# Side-chain edits in a minibinder against a YokE-like PH domain

Target, a YokE-like PH domain-containing protein from Pseudomonadota: MSSGLKLEQIKAYFEQHQLPAFDSSSIIYGMINAKAWQYALFSGLATLGIKHLLIYFNAEKIILIGLSLTANLTQSITVIPMTKVSDLSFKKGIFRGEITFTFEQKKYQIKVPNFIVAAKWHKGNLKNILERYIIRYS

Starting binder, 73 residues: GLSLKEQIKKTDKEIDEKSDEIMITFFLYFYLKQNGKLTKKIARRLIRRMQKLSREVEENSEKLARLEIAYAQ

Here is the predicted structure of the unmutated complex.
Amino acid sequence: MSSGLKLEQIKAYFEQHQLPAFDSSSIIYGMINAKAWQYALFSGLATLGIKHLLIYFNAEKIILIGLSLTANLTQSITVIPMTKVSDLSFKKGIFRGEITFTFEQKKYQIKVPNFIVAAKWHKGNLKNILERYIIRYS
Amino acid sequence: GLSLKEQIKKTDKEIDEKSDEIMITFFLYFYLKQNGKLTKKIARRLIRRMQKLSREVEENSEKLARLEIAYAQ
């Protein structure tokens, strides 16, 4: 069983799935809140439900990894080239913020908590990601 | 009655609040698991709560889409 809360197990997951060399300062948790209106104009169905994610950044990619409701790593991996990302920004909030970006004409809005008691690496890593990759604040 | 704009604002707020409840419940689940305090009964209750909240968010998201289409006309 691979916990998505333990950096050692996330590193092993990256190795097992032939993902980039794992930088433990570049991984955070997020939750995607897909609204049905985002897809009503294209197919008439919202196909994305609430998903718990690990979000990994490097200079070339954003990698989204699905978590189960029990915080275990799943087989759901989405690799997003940074060259195809637009409007990458962060909106600060009281206890959580929101990372937003557009990829393939789809707007992604990912809620990101300010801190996670059970995953203390998250808070510092969020700061690193914002400083390195996010150029818009609100 | 509420205007379309007011209904949109209310529905958006409900989605946001329920999404935050899902996030908090998810944090509680893995906090208890890491500390060896997650019993089978508590685990089942928290998972069912997250599933219920997720269904409510889906329902409200569909409602919001209909309201936004109506308002744009």
């Amino acid at each position: 069983m691979s916990s998505g809360l333990k950096l050692e197990q996330i590193k092993a997951y990256f190795e097992q799935h032939q993902l980039p060399a794992f930088d433990s300062s570049s991984i955070i948790y997020g939750m995607i809140n897909a609204k049905a209106w985002q897809y009503a104009l294209f197919s008439g169905l919202a196909t994305l439900g609430i998903k718990h994610l690990l979000i990994y950044f490097n200079a070339e990619k954003i990698i989204l990894i699905g978590l189960s409701l029990t915080a275990n790593l799943t087989q759901s991996i989405t690799v997003i080239p940074m060259t195809k990302v637009s409007d990458l920004s962060f909106k600060k909030g009281i206890f959580r913020g929101e990372i937003t970006f557009t990829f393939e004409q789809k707007k992604y809005q990912i809620k990101v908590p300010n801190f996670i008691v059970a995953a203390k690496w998250h808070k510092g890593n969020l700061k690193n990601i914002l400083e390195r990759y996010i150029i818009r604040y609100s | 009655g509420l205007s379309l704009k007011e209904q949109i604002k209310k529905t958006d707020k409900e989605i946001d609040e329920k999404s935050d409840e899902i996030m908090i419940t998810f944090f509680l689940y893995f906090y208890l698991k890491q500390n060896g305090k997650l019993t089978k009964k508590i685990a089942r209750r928290l998972i069912r709560r997250m599933q219920k909240l997720s269904r409510e968010v889906e329902e409200n998201s569909e409602k919001l889409a209909r309201l936004e289409i109506a308002y744009a006309q």

The site centred on target strands bearing Tyr29, Met31, Ile50 and His52, bordered by nonpolar loop residues such as Leu69, Ile116 and Ala118 and by the basic Arg96 and Lys111. The binder's first helix supplied most of the contacts, with support from its second.

All structures and binding effects were computed, not measured, and may be mistaken. Each step was made on the baseline, the best design up to that point.

## 1. S61G

With S61G, the predicted association with the target seemed to hold. Binder Ser61, in the second helix, had only grazed target Trp37, and glycine made no lasting contact, so there was probably little to lose. The baseline stayed.

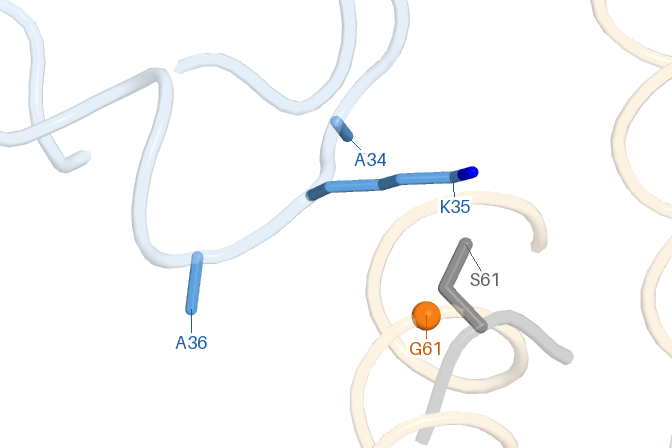
S61G beside target Ala34, Lys35 and Ala36, with the old side chain in gray, the new in orange and target residues in blue. Each close-up shows one of several predicted models, with close polar atoms joined by dashes; only those that persist from model to model count as bonds in the text.

## 2. Y29S

In the model, Y29S left the binder no more or less sticky, and it was not kept. Binder Tyr29 had rested against target loop residue Thr70, a contact that serine gave up. The ring apparently contributed little.

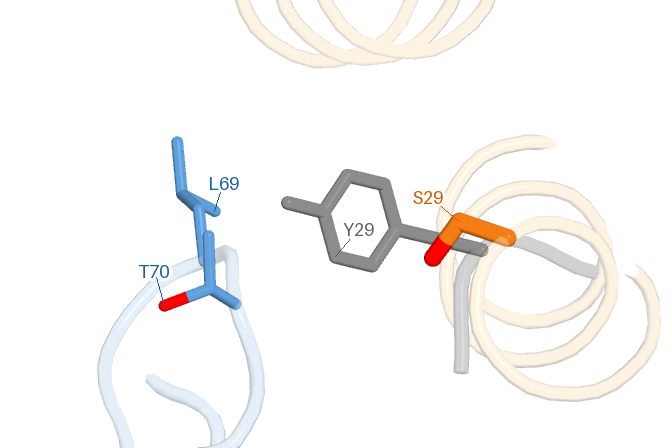
Y29S with target Leu69 and Thr70.

## 3. A65I

A65I was predicted to come out level with the baseline, which stood. Binder Ala65 had touched target Trp37, whereas the larger isoleucine found no steady partner for its added nonpolar surface.

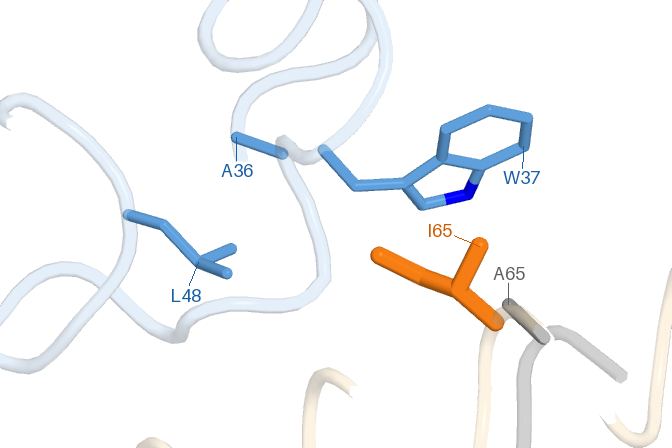
A65I with target Ala36, Trp37 and Leu48.

## 4. D20Y

The D20Y mutant was expected to bind much as the baseline did, and was set aside. Binder Asp20 had lain against target Phe95 and formed salt bridges with Arg96 and Lys111. Tyrosine leaned on Phe95 and Arg96, perhaps repaying the lost charge pairing with ring packing.

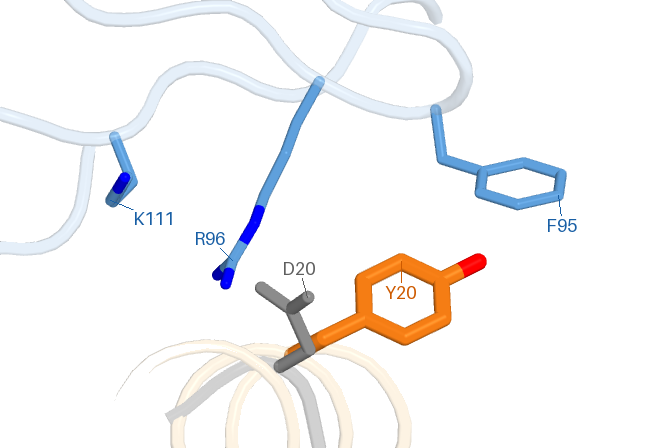
D20Y with target Phe95, Arg96 and Lys111.

## 5. Q34Y+E68I

With Q34Y+E68I, the computed association deteriorated, and neither edit was kept. Binder Gln34 had touched target Leu5 and Ala118 and hydrogen-bonded to the Ala118 backbone. Tyrosine met Val117 and Ala118 without that bond. In the binder's second helix, Ile68 lost glutamate's faint contact with target Trp37. The missing hydrogen bond was a plausible cause, but the edits were not separated.

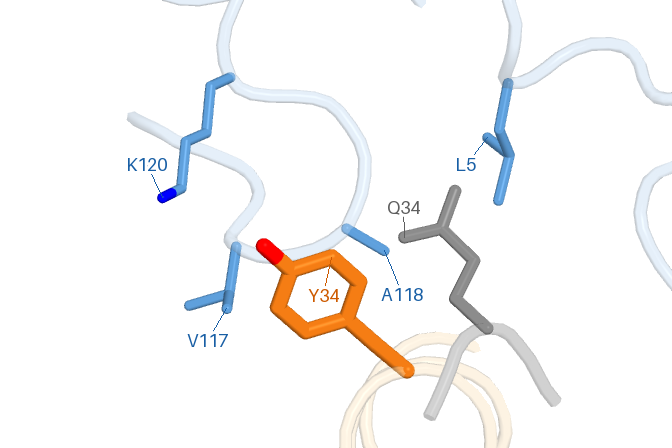
Q34Y with target Leu5, Val117, Ala118 and Lys120.

## 6. F27L

F27L rendered the binder far stickier in the prediction and gave a new baseline. Leucine, in the first helix, nestled against the same target residues as phenylalanine had: Tyr29, Pro113 and Ile116. Binder Met23 lost its contact with target Lys111. These contacts did not explain so large a gain, though a smaller, branched side chain may have fitted the nonpolar patch better than a flat ring.

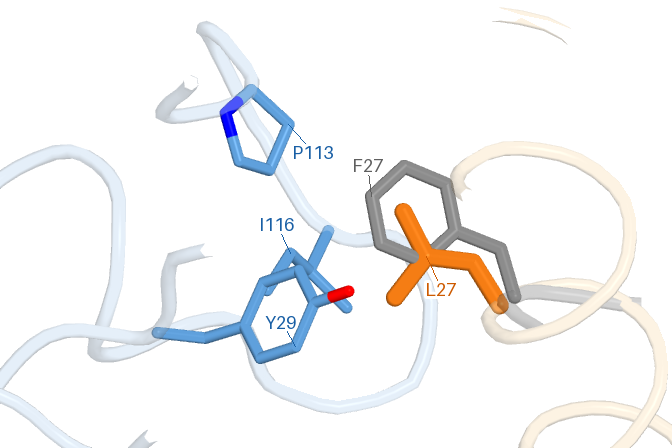
F27L with target Tyr29, Pro113 and Ile116.

## 7. F30I

F30I came out level with the new baseline in predicted binding and was not adopted. Isoleucine retained the contacts of binder Phe30 with target loop residues Leu5, Ala71 and Ala118, suggesting that this spot did not require an aromatic ring.

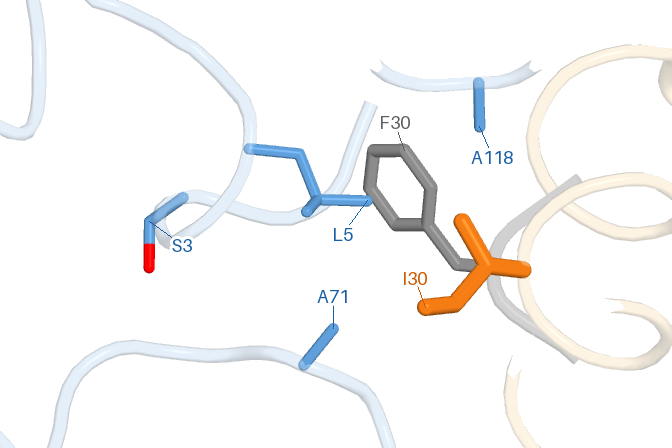
F30I with target Ser3, Leu5, Ala71 and Ala118.

## 8. F30A

The F30A mutant was predicted to bind more avidly and became the baseline, with F27L retained. Alanine only brushed target Leu5, Ala71 and Ala118. Binder Tyr31 lost contact with Ala118, while binder Gln34 gained a hydrogen bond to target Ser3. Since isoleucine had made no difference, removing most of the bulk may have been what let the target's loops settle against the helix.

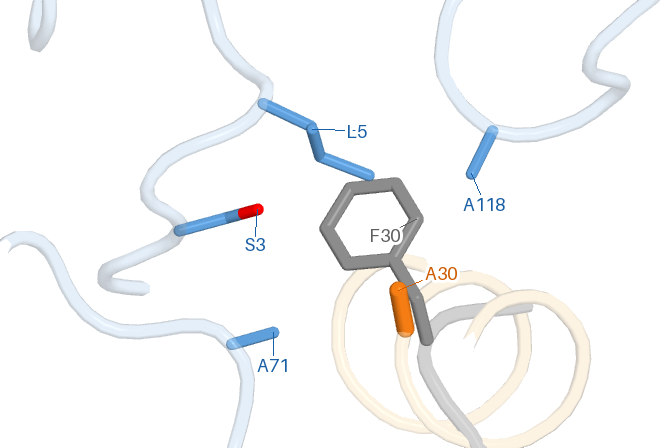
F30A with target Ser3, Leu5, Ala71 and Ala118.

## 9. E58A

With E58A, the modelled association appeared unchanged, and the baseline remained. Binder Glu58, in the second helix, had merely skimmed target Leu48 and Gly49, with no salt bridge to lose. Alanine made no regular contact.

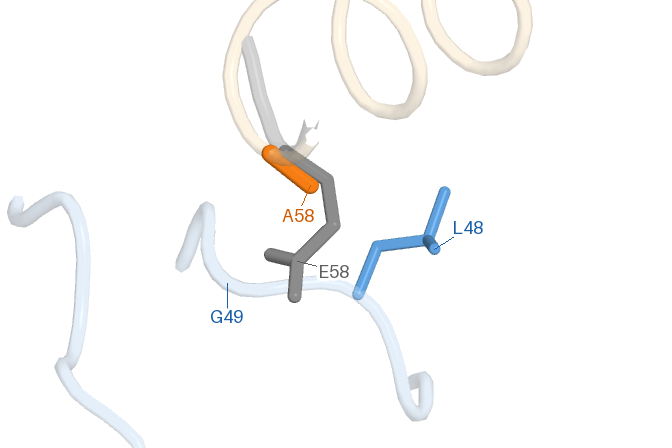
E58A with target Leu48 and Gly49.

## 10. Q34F+S61N

Q34F+S61N left the binder about as sticky as before in the model, and the pair was dropped. Binder Phe34 lay against target Ser3, Leu5, Lys6 and Ala71 but lacked glutamine's hydrogen bonds to Ser3 and the Ala118 backbone. Binder Asn61 added a hydrogen bond to target Asn33 where serine had been idle. Gains and losses may have cancelled.

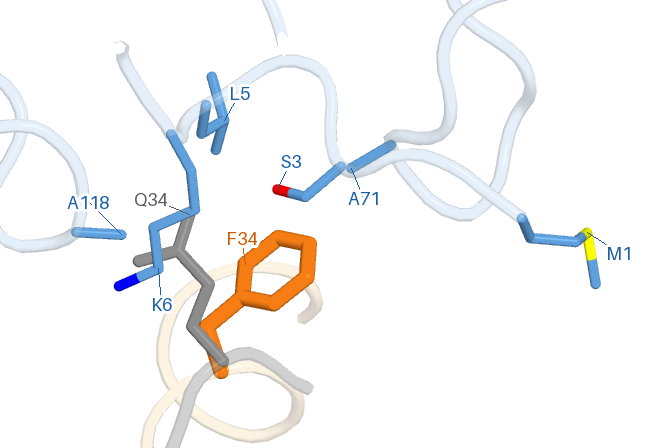
Q34F with target Ser3, Leu5, Lys6, Ala71 and Ala118.

## 11. M23Y+F26I

M23Y+F26I was predicted to fall far behind the baseline and was rejected. Binder Phe26 had spanned target Tyr29, His52, Leu67, Leu69 and Ala71, whereas isoleucine reached only His52. Binder Tyr23 kept methionine's contacts with target Tyr29, Met31 and Pro113 but lost Arg96. The binder also shifted, and its Asp16 traded a salt bridge with target Arg96 for one with Lys35. Disrupted central packing was the likely cause, although neither edit could be blamed alone.

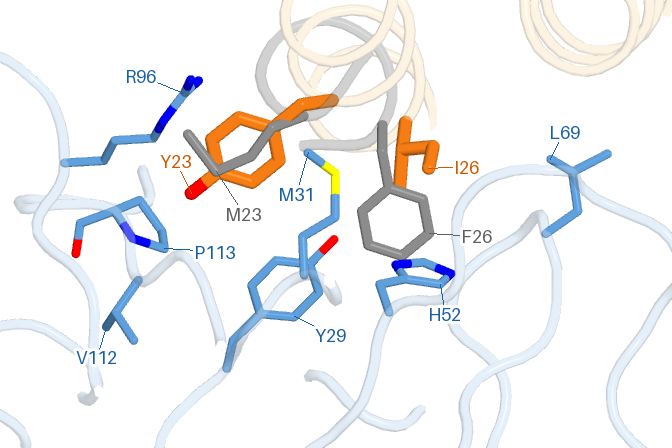
M23Y+F26I with target Tyr29, Met31, His52, Leu69, Arg96 and Pro113.

## 12. E58R

The E58R mutant was expected to bind just as the baseline did and was not retained. Arginine lost glutamate's slight touch on target Leu48 and Gly49 and found no other partner, so charge at this position seemed unimportant.

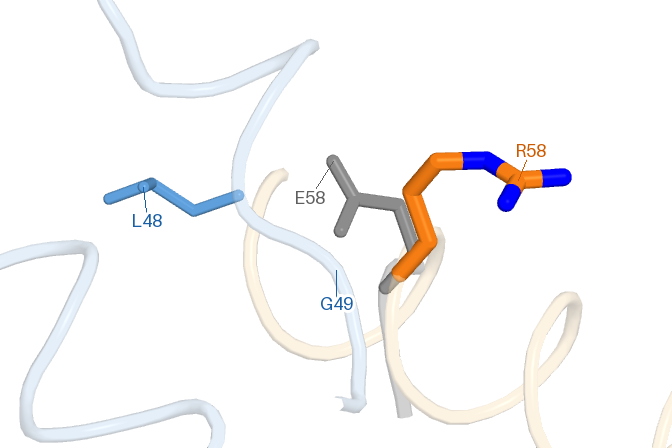
E58R with target Leu48 and Gly49.

## 13. I24L

With I24L, the predicted association held, as did the baseline. Neither isomer engaged the target steadily from this first-helix position, which probably made the change in branching immaterial.

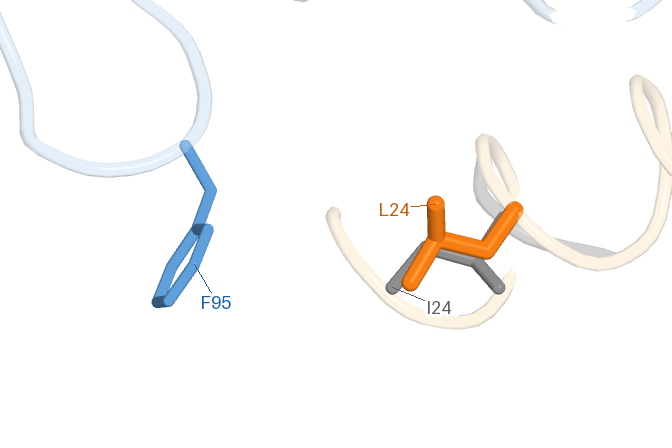
I24L with target Phe95.

## 14. I22G+E58A

I22G+E58A made the binder stickier in the model, and both edits entered the baseline. Binder Ile22 had pressed on target Met31 and Ile50, while glycine only grazed Ile50 and His52. Binder Ala58 lightly touched target Ala34, Ala46, Thr47 and Gly49. Binder Ser19 gained contact with target Met31 and a hydrogen bond to Asn33, and binder Asp16 left target Arg96 and Lys111 for Lys35.

Because E58A alone had been neutral, the gain probably depended on I22G, by itself or in combination. Losing that side chain may have allowed the helix to reseat against the strands.

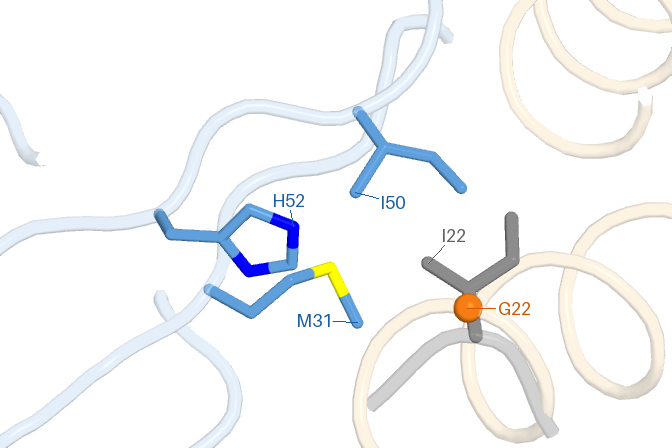
I22G with target Met31, Ile50 and His52.

## 15. E17A+E68M

E17A+E68M was computed to finish level with the baseline and was not carried forward. The edits removed a negative charge from each binder helix, but neither position had a lasting target contact before or after.

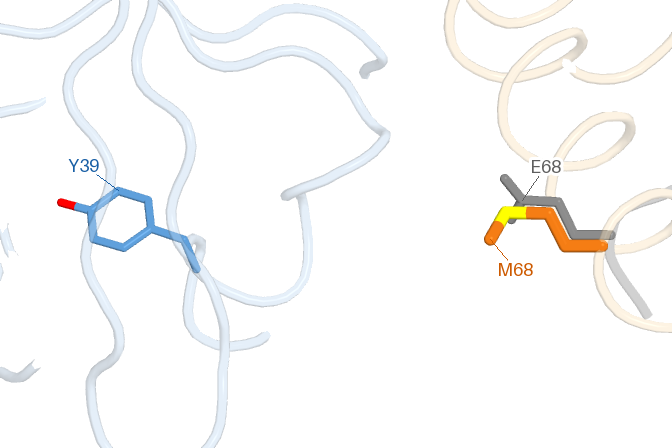
E68M with target Tyr39.

## 16. I15V

The I15V mutant was predicted to bind about as avidly as the baseline, which stayed. Valine, like binder Ile15, rested against target Lys35, so the shorter branched side chain apparently sufficed.

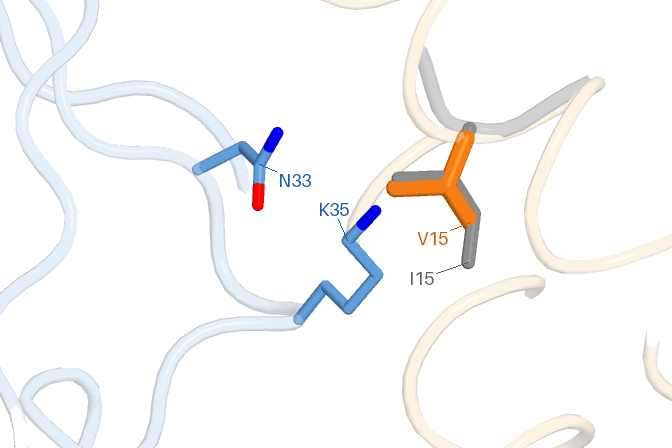
I15V with target Asn33 and Lys35.

## 17. D20V

With D20V, the computed association seemed to hold, and Asp20 was kept in the binder. Valine gave up the contact with target Phe95 and the salt bridge to Arg96, lying against that arginine instead. As with tyrosine, nonpolar contact appeared able to stand in for charge pairing.

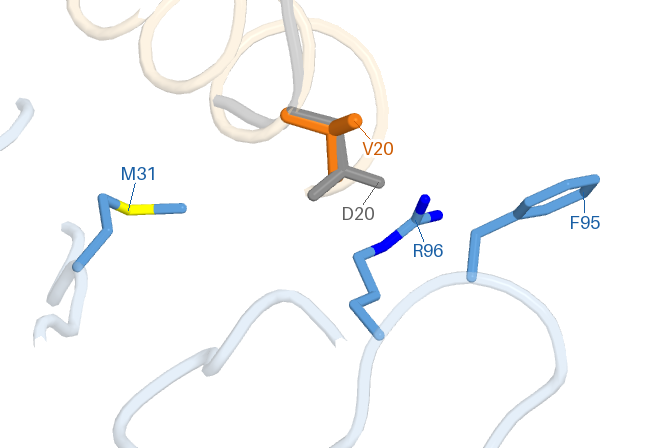
D20V with target Met31, Phe95 and Arg96.

## 18. D20L+A58V

D20L+A58V rendered the binder neither more nor less sticky in the prediction, leaving the baseline in place. Binder Leu20 likewise replaced the salt bridge with packing against target Arg96. Binder Val58 only skirted target Ala34, Thr47, Leu48 and Gly49, remaining as marginal as alanine.

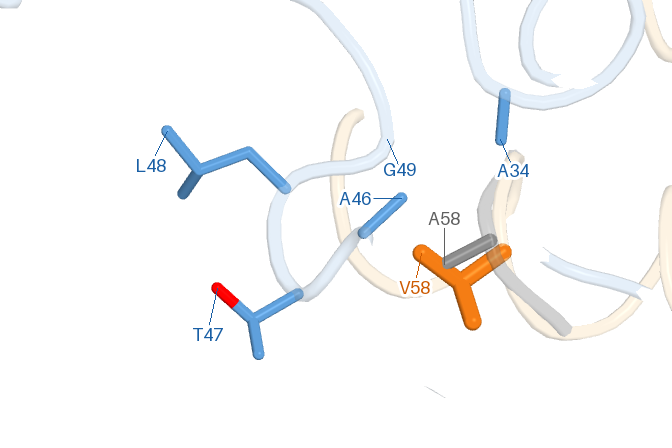
A58V with target Ala34, Ala46, Thr47, Leu48 and Gly49.

## What the target wanted from a binder

The best design carried I22G+F27L+F30A+E58A and was predicted to bind far better than the start.

Its sequence: GLSLKEQIKKTDKEIDEKSDEGMITFLLYAYLKQNGKLTKKIARRLIRRMQKLSREVAENSEKLARLEIAYAQ

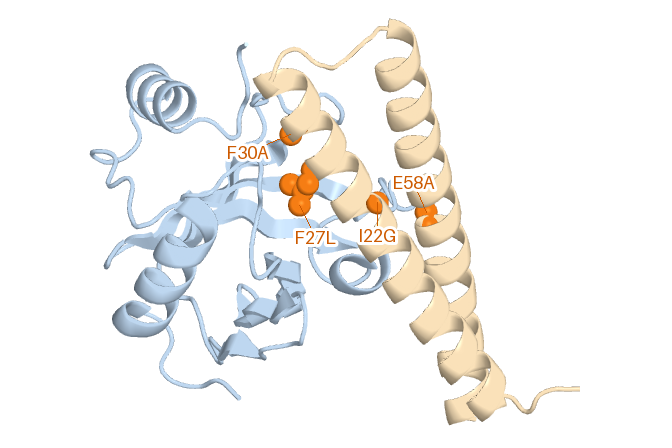
The final complex, with the target in pale blue, the binder in pale orange and side chains that differ from the start as orange spheres.

The predictions favored a nonpolar core on the binder's first helix. Met23 lay across target Tyr29, Met31, Arg96 and Pro113, and the ring of binder Phe26 reached from target Tyr29 and His52 to the Leu69 loop. At binder position 27, facing target Tyr29 and Ile116, leucine was strongly preferred to phenylalanine. Beside this core, very small binder residues were favored: alanine at 30 and, in company with Ala58, glycine at 22.

Polar contacts ringed the core in the final model. Binder Asp12 and Asp16 paired with target Lys35, binder Ser19 hydrogen-bonded to target Asn33, and binder Gln34 to target Ser3 and the Ala118 backbone. Binder position 20 accepted acidic, aliphatic or aromatic side chains, and position 58 tolerated either charge or none.

The predictions argued against bulk at binder position 30 and probably 22, against replacing Met23 and Phe26 together with tyrosine and isoleucine, and against Q34Y+E68I. Overall, they favored preserving the central packing while trimming the side chains around it.